Tuning a minibinder against a SnoaL-like domain

The target is a SnoaL-like domain-containing protein from Actinomadura. All structures and binding outcomes here come from computation, and none has been measured.

Target sequence: MTAEQAVTDAYTAYWDASPRAAVLPREQGRAVLAPYSEPTHTEKLLDGAANWQRKGVEPWGRVIVHVTSVKVNGHYARVTDCQDVSHAGIARARTHQLIPGTAGSPRVEIAADMLQGADGRWRLKQKMLMGNRCEPSRS

Starting 66-residue minibinder: MMKLVFEDDDKKVYAEKSEKSVLFKVESKKSGKIVYQENKIKKGVKIDDEVLDLIGSMILMRGVVK

The predicted pose of the binder on its target:
Amino acid sequence: MTAEQAVTDAYTAYWDASPRAAVLPREQGRAVLAPYSEPTHTEKLLDGAANWQRKGVEPWGRVIVHVTSVKVNGHYARVTDCQDVSHAGIARARTHQLIPGTAGSPRVEIAADMLQGADGRWRLKQKMLMGNRCEPSRS
Amino acid sequence: MMKLVFEDDDKKVYAEKSEKSVLFKVESKKSGKIVYQENKIKKGVKIDDEVLDLIGSMILMRGVVK
């Protein structure tokens, strides 16, 4: 497996894990995120999750990751993602019902920094919101 | 006129509704850099201030603005 493929797999796995972590008590959510996310980024995600839990809302649906670029330099990597968030939104936690109007855009450009730990795992260090003019099938 | 709808320690999110979309302006407090996000609105969907706040918080969890 190439380093680029390992980074892509880890980045994708983060987005699968984060909505699961967001609905758990904080310590359990931290444990879910630990394989995929650096501690500082994990705490920022959990701060946002705690805010939503206080408001009685939760993630709805799923994001679709479209990695358009991976650039690896040693134990650091930069990922670009033209992510489709049009099937992801915000639900009431009690009913699991989508709050109308909260589903997002088919194109959100995200850049991410990934770090490889001593255990060989690539973890998300930070992610940057870049805009919404990107092409999901091309890099 | 864009209205402030969500704010944390690092960023501000402003929104302006139109007939078919909400334009979000995300501004870094540290750098002043601005990124825009647009959400399309399906016909008949009403978006109030509470929903704008929730969307703003969702946008901020997508990433920082450098």
């Amino acid at each position: 497996m190439t380093a680029e493929q390992a980074v892509t797999d880890a980045y994708t796995a983060y987005w699968d894990a984060s909505p699961r972590a967001a609905v758990l008590p904080r310590e359990q959510g931290r444990a879910v995120l630990a394989p995929y996310s650096e501690p500082t980024h994990t705490e920022k995600l959990l701060d946002g999750a705690a805010n939503w839990q206080r408001k009685g809302v939760e993630p709805w649906g799923r994001v679709i990751v479209h990695v358009t670029s991976v650039k690896v330099n040693g134990h650091y990597a930069r990922v670009t993602d033209c992510q489709d968030v049009s099937h992801a939104g915000i639900a009431r936690a009690r009913t699991h019902q989508l709050i109308p109007g909260t589903a997002g855009s088919p194109r959100v450009e995200i850049a991410a920094d990934m770090l490889q730990g001593a255990d060989g795992r690539w973890r998300l260090k930070q992610k940057m919101l870049m805009g919404n003019r990107c092409e999901p099938s091309r890099s | 006129m864009m209205k402030l709808v969500f704010e944390d320690d690092d960023k501000k999110v402003y929104a302006e509704k139109s007939e078919k979309s909400v334009l979000f302006k995300v501004e870094s407090k540290k750098s002043g850099k601005i990124v825009y996000q647009e959400n399309k609105i399906k016909k008949g969907v009403k978006i109030d201030d509470e929903v704008l706040d929730l969307i703003g918080s969702m946008i901020l969890m997508r990433g920082v603005v450098k």

The binder's helix lays Leu54, Met58 and Met61 across a target patch that includes Trp52, Val57 and Ile90. Its fourth strand rests Val35 and Gln37 on the target's Leu129, while Val64 in its tail pairs backbone to backbone with the target's Lys127 and Leu129. Each round alters the incumbent, the best design so far, and swaps always name binder residues.

1. V26M+E38Y+L54Y+S57I. Binder Val26 grazes the target's Leu129, and Glu38 its Ser105 and Asn132; Leu54 packs on target Val57, and Ser57 hydrogen-bonds to target Trp52. The design ranks far worse, with no reliable pose to inspect. Added bulk and a lost hydrogen bond are plausible but untested causes.

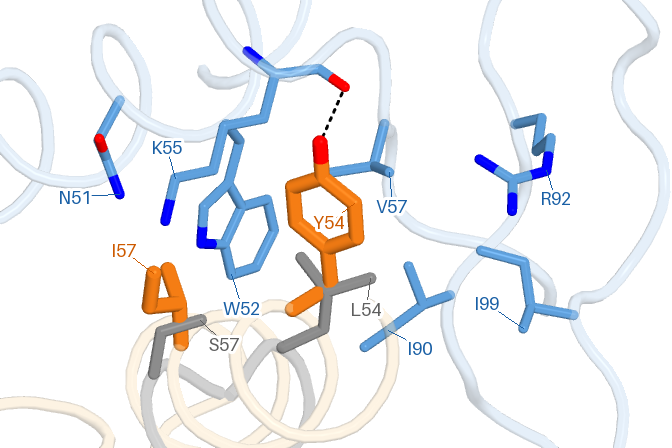
L54Y and S57I near the target's Trp52, Val57 and Ile90, with old side chains gray, new ones orange and target residues blue. These views use one predicted model apiece and draw its polar contacts as dashes; the discussion ignores those that don't recur across predictions.

2. E38D+V45A+L54Y+K66F. Besides positions 38 and 54, this alters Val45, which rests on target Pro100, and Lys66, which lies on target Met128 near the like-charged Arg78. The modelled interaction gets much weaker, again without a trustworthy pose. L54Y is common to both rounds, making it a suspect, though it is never tried alone.

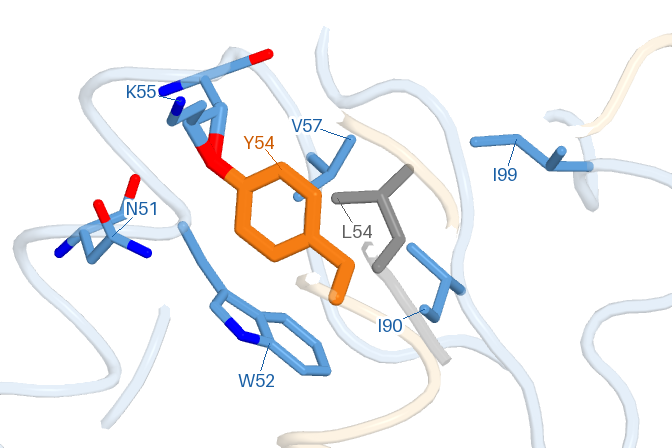
L54Y beside the target's Trp52, Val57 and Ile90.

3. E38K. This reverses the charge of a binder residue that only brushes target Ser105 and Asn132. The swap is predicted to be neutral and is not kept. Lysine makes the same faint contacts, suggesting that charge matters little here.

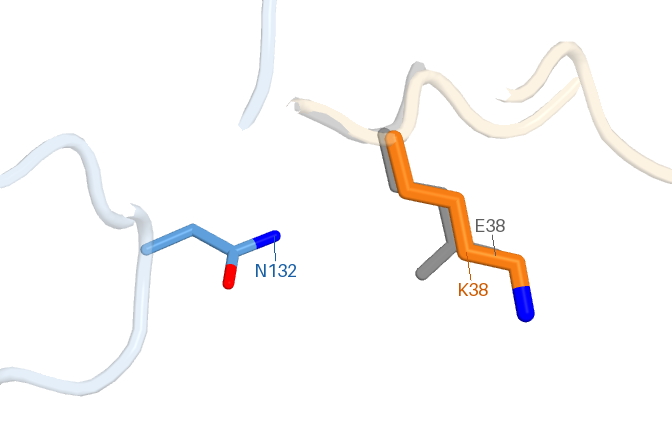
E38K beside the target's Asn132.

4. D10A+Y36A+I47L+L54F. Binder Asp10 has no lasting contact, Tyr36 skims target Gly131 and Asn132, Ile47 sits on target Gly101, and Leu54 on target Val57. The design ranks lower. Phe54 reaches further, adding the target's Lys55, Ile90 and Ile99, while the other sites keep their contacts. More contact need not mean a better fit, and the contacts do not explain this loss.

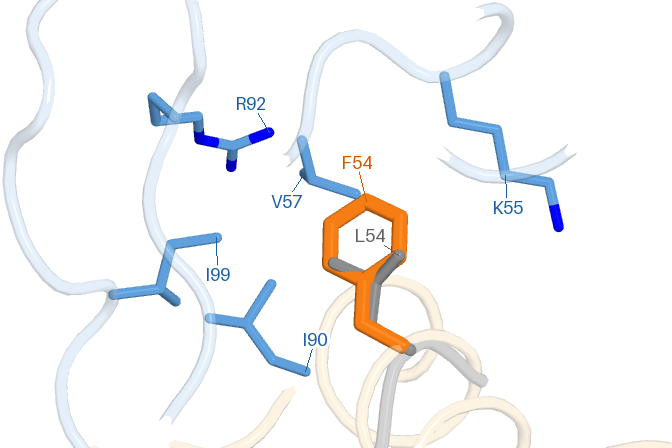
L54F among the target's Lys55, Val57, Ile90 and Ile99.

5. Q37L+E38K+K40P+G63A. Binder Gln37 packs on target Leu129 and hydrogen-bonds to the target's Gly131 backbone. Glu38 is peripheral, Lys40 makes no stable contact, and Gly63 hardly meets the target's Lys127 to Leu129. The design ranks better and becomes the incumbent, with all four swaps. Leu37 packs on target Val108 and Leu129, the Lys38 backbone bonds to target Asn132, Pro40 meets target Ser105, and Ala63 settles on target Met128 and Leu129. Elsewhere, binder Asp10 gains a salt bridge to target Lys44. Better nonpolar packing probably helps, but no single swap can claim the gain.

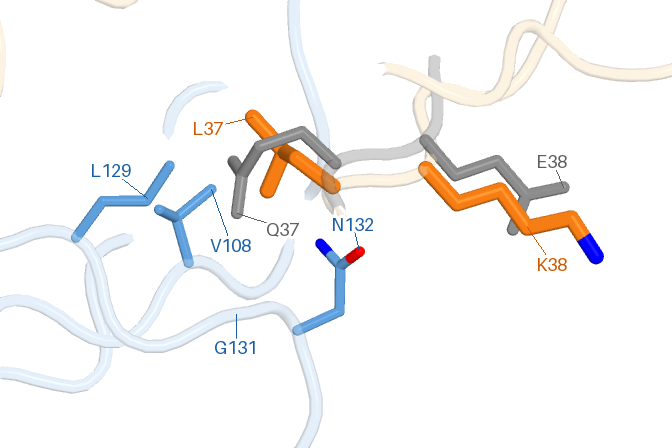
Q37L and E38K with the target's Val108, Leu129, Gly131 and Asn132.

6. A63V. The binder's new alanine, lying on target Met128 and Leu129, gains two methyl groups. The swap is predicted to be deleterious. Valine keeps only Leu129, and the binder also loses Asp53's salt bridge to target Lys55 and Arg62's packing on target Val85. The branched side chain seems too large for this spot, and may nudge the neighbouring helix.

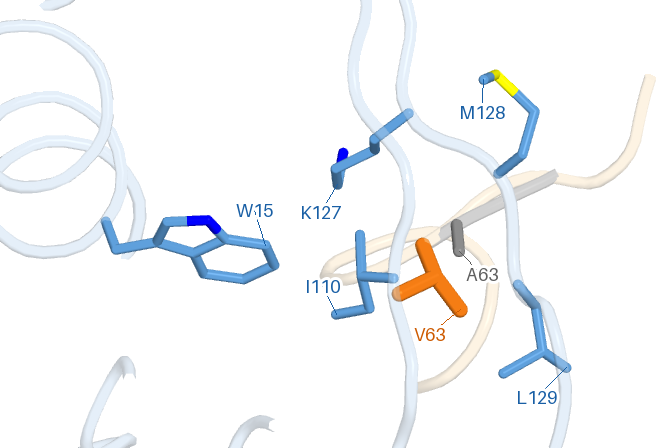
A63V near the target's Lys127, Met128 and Leu129.

7. V26D+L37I+A63P+K66M. Binder Val26, Leu37 and Ala63 all pack on target Leu129, and Lys66 on target Met128. The modelled interaction gets weaker. Asp26 scarcely reaches Leu129, Ile37 trades target Val108 for Gly131, and Pro63 exchanges its packing for a backbone bond to target Lys127, which binder Met61 loses. Met66 stays on Met128. Thinner nonpolar cover over Leu129 is a likely cost.

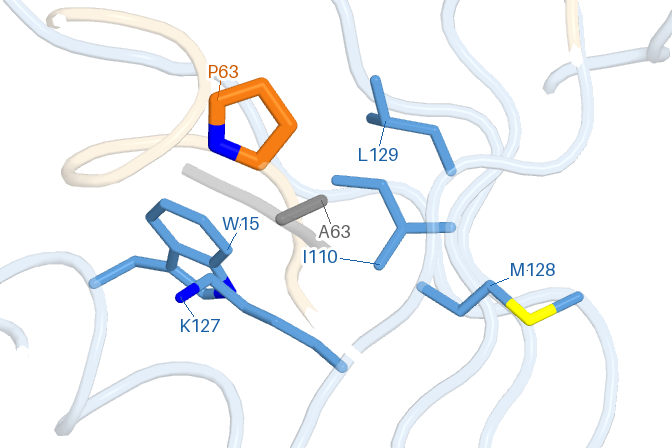
A63P beside the target's Lys127, Met128 and Leu129.

8. V64I. Binder Val64 pairs with the backbone of target Lys127 and Leu129 and packs on target Met128. The design ranks about the same, so valine stays. Isoleucine preserves the pairing but not the packing, which suggests that the backbone bonds matter more.

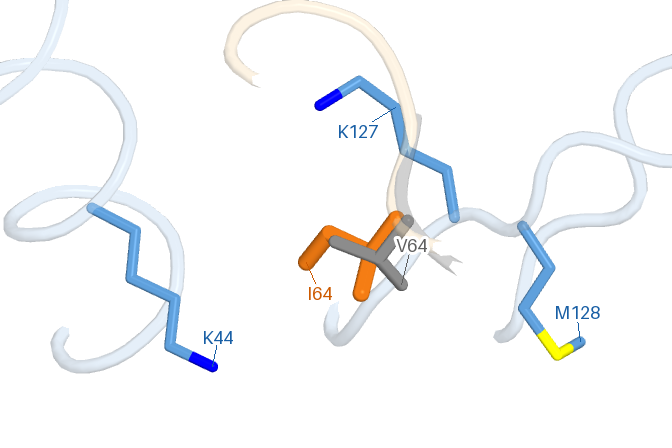
V64I near the target's Lys44, Lys127 and Met128.

9. V51E+L54I+R62T+A63K. Binder Val51 skims the target loop from Ile99 to Thr102, Leu54 touches target Val57, Arg62 lies on target Trp15 and Val85, and Ala63 on target Met128 and Leu129. This design ranks far lower. Glu51 gains a salt bridge to target Arg92 and Ile54 adds packing, but the tail slips. Thr62 takes over alanine's contacts, and Lys63 assumes the backbone pairing, close to the target's like-charged Lys44. That shift in register may outweigh the new contacts.

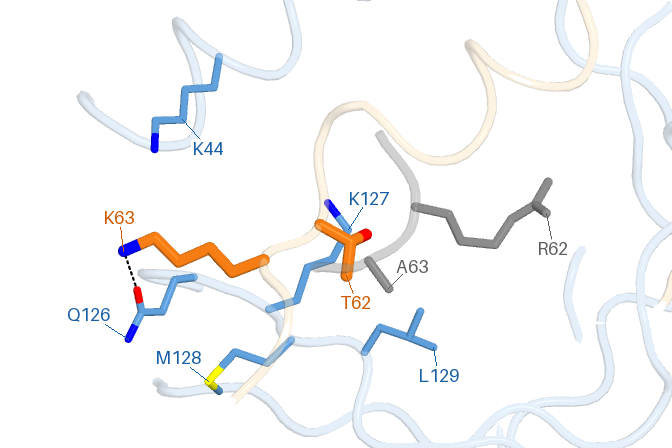
A63K and R62T near the target's Lys44 and Gln126 to Leu129, with the old binder laid onto the new pose.

10. V35F+L37F+M61L+K66M. Binder Val35 and Leu37 share target Leu129, Met61 lies on target Leu45, Gly48 and Trp52 with a backbone bond to target Lys127, and Lys66 rests on target Met128. The set is predicted to be strongly deleterious. Phe35 keeps valine's contacts, but Phe37 loses target Val108. Leu61 shifts toward target Ala22 and Ala49 and drops its backbone bond, while Met66 barely reaches Met128. The two rings may prop the binder away, or leucine may fit less well than flexible methionine.

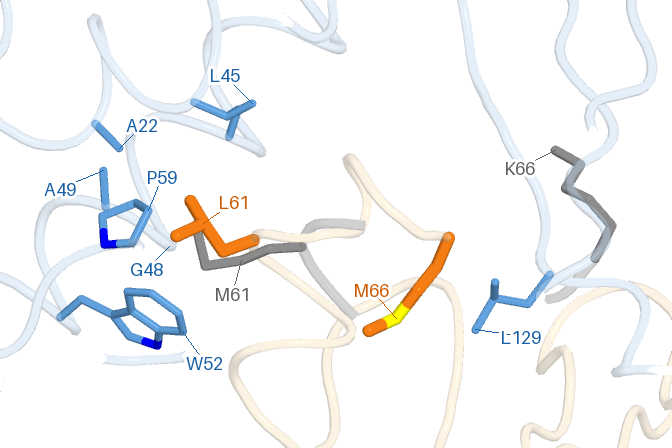
M61L and K66M, shown with the target's Ala22, Leu45, Trp52 and Leu129.

11. L37W+P40F+L54I+R62M. The outgoing residues touch the target at Val108 and Leu129, at Ser105, at Val57, and at Trp15 and Val85, respectively. The modelled interaction gets much weaker. Trp37 loses target Val108, Phe40 finds no partner, Ile54 adds target Ile90, and Met62 leaves arginine's packing site, making a backbone bond to target Lys127. The binder's Asp53 salt bridge disappears too, so the larger side chains may unseat the interface more widely.

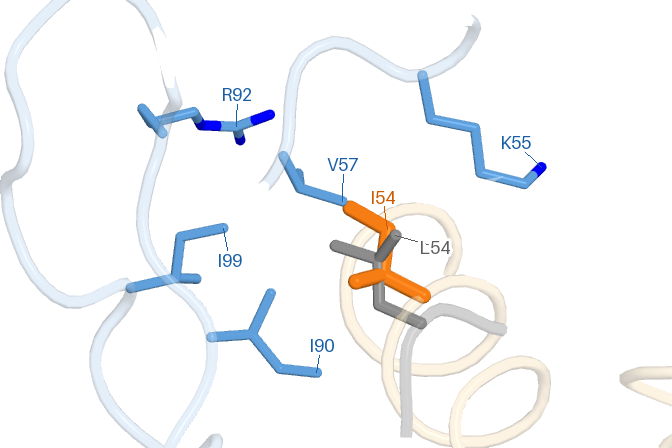
L54I among the target's Lys55, Val57 and Ile90.

12. V64T. One methyl becomes a hydroxyl on the binder residue that pairs with target Lys127 and Leu129 and packs on target Met128. The design ranks higher, and Thr64 joins the incumbent. The pairing persists, while the Met128 packing and binder Val26's contact with Leu129 fade. Threonine keeps valine's strand-friendly branching and may better suit a site near lysines, though the contacts offer no clear explanation.

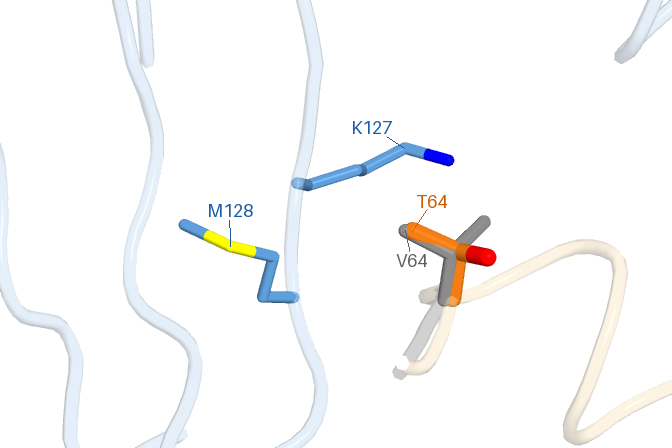
V64T beside the target's Lys127 and Met128.

13. V51I. Binder Val51 lies at the fringe of the target loop from Ile99 to Thr102. The ranking is essentially unchanged, and the incumbent stands. Isoleucine now packs on target Ile99, apparently too small a gain to matter alone.

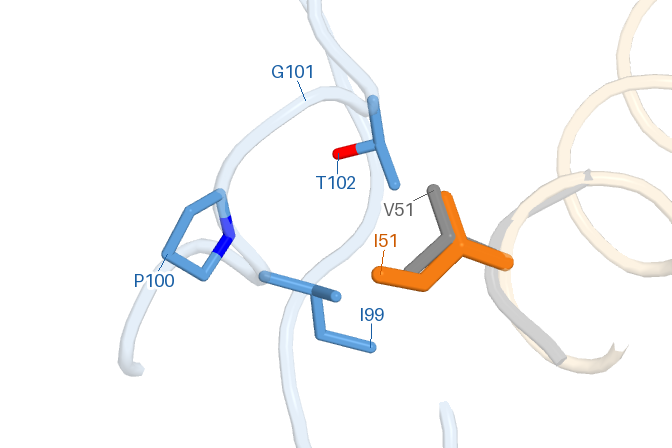
V51I against the target's Ile99 to Thr102 loop.

14. R62D. Binder Arg62 now packs on the target's Trp15, Val85 and Ile110, with a backbone bond to its Lys127. The design ranks worse. Asp62 forms a salt bridge with Lys127 but moves to target His41 and Lys44. Binder Met61 loses its backbone bond, Ala63 leaves target Met128, and the Asp53 salt bridge breaks. The new charge pair seems to draw the helix end out of place.

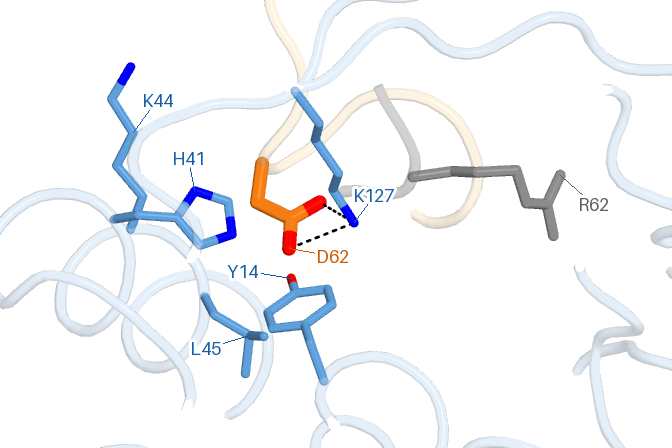
R62D near the target's His41, Lys44 and Lys127, with the old binder laid onto the new pose.

15. L37E+N39E+R62K+T64L. Binder Leu37 covers target Val108 and Leu129, Asn39 touches target Gly104, Arg62 lies by target Trp15, and Thr64 holds the backbone pairing. The combination is predicted to be strongly deleterious and yields no dependable pose. Placing a charge on the nonpolar patch under Leu37 could be costly, but the swaps cannot be separated.

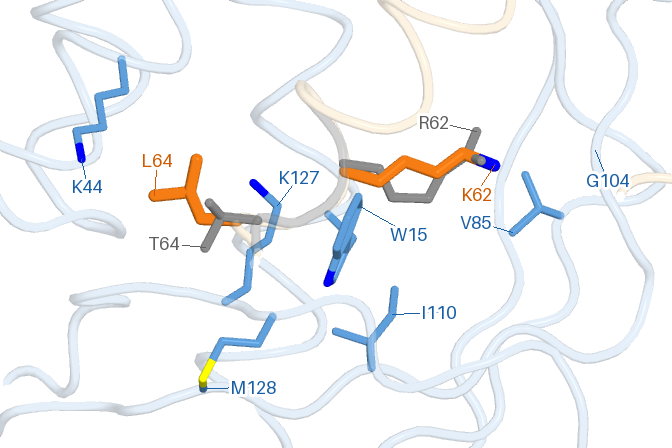
R62K and T64L with the target's Trp15, Lys44, Val85 and Lys127.

16. D9N+K11N+V51I+R62Q. Binder Asp9 and Lys11 have no persistent contacts, Val51 skims the target's Ile99 loop, and Arg62 packs on target Trp15, Val85 and Ile110. The modelled interaction gets stronger, and all four swaps are kept. Neither asparagine holds a contact, Ile51 packs on Ile99, and Gln62 only brushes arginine's former partners. Binder Asp8 gains a salt bridge to target Lys44, and Val26 returns to target Leu129. V51I was neutral alone, so removing positive charge near the target's lysines may contribute, although no swap is isolated as the cause.

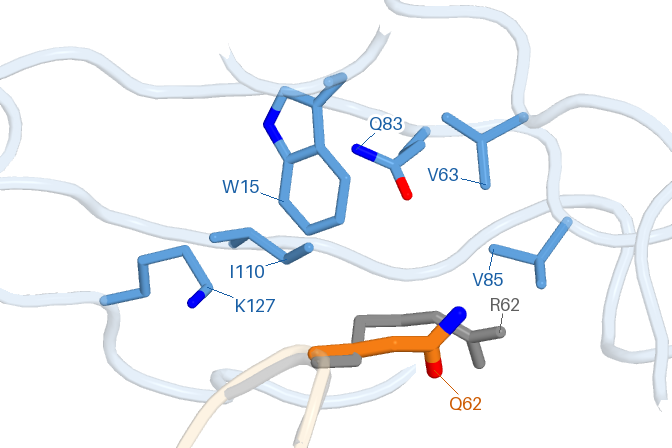
R62Q near the target's Trp15, Val85, Ile110 and Lys127.

The design from round 16 is the overall best. It ranks far better than the start and has a confidently predicted interface.

Final sequence: MMKLVFEDNDNKVYAEKSEKSVLFKVESKKSGKIVYLKNPIKKGVKIDDEILDLIGSMILMQATVK

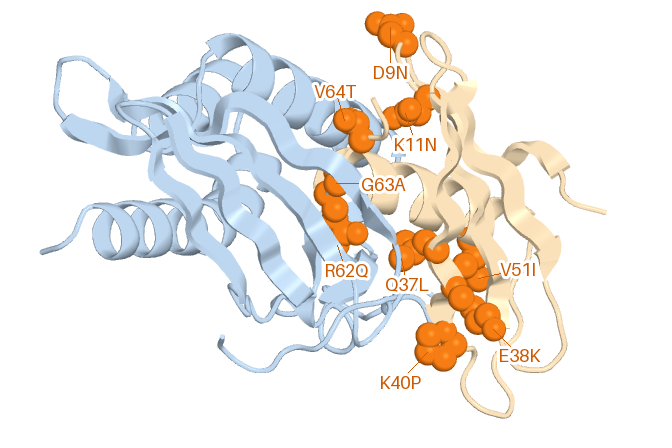
The final complex, with the target pale blue, the binder pale orange and side chains that differ from the start as orange spheres.

The predictions favor a binder that covers the target's Leu129 with modest nonpolar side chains: Val26, Val35, Leu37 and Ala63. They favor backbone pairing with target Lys127 and Leu129, best supplied by threonine among the residues tried at binder position 64. On the helix, the best designs keep Leu54 on target Val57 and the flexible Met58 and Met61 around target Trp52, which also hydrogen-bonds to binder Ser57. At the rim, acidic binder residues meet the target's Lys44, Lys55 and Arg92, and uncharged glutamine is accommodated at binder position 62.

The clearest things to avoid, each tested alone, are valine at binder position 63 and aspartate at 62. Aromatic or charged residues at 37 and replacements for Leu54 also appear only in lower-ranked designs, though always alongside other swaps. Throughout, the predictions favor keeping the helix and tail in place over adding contacts that displace them.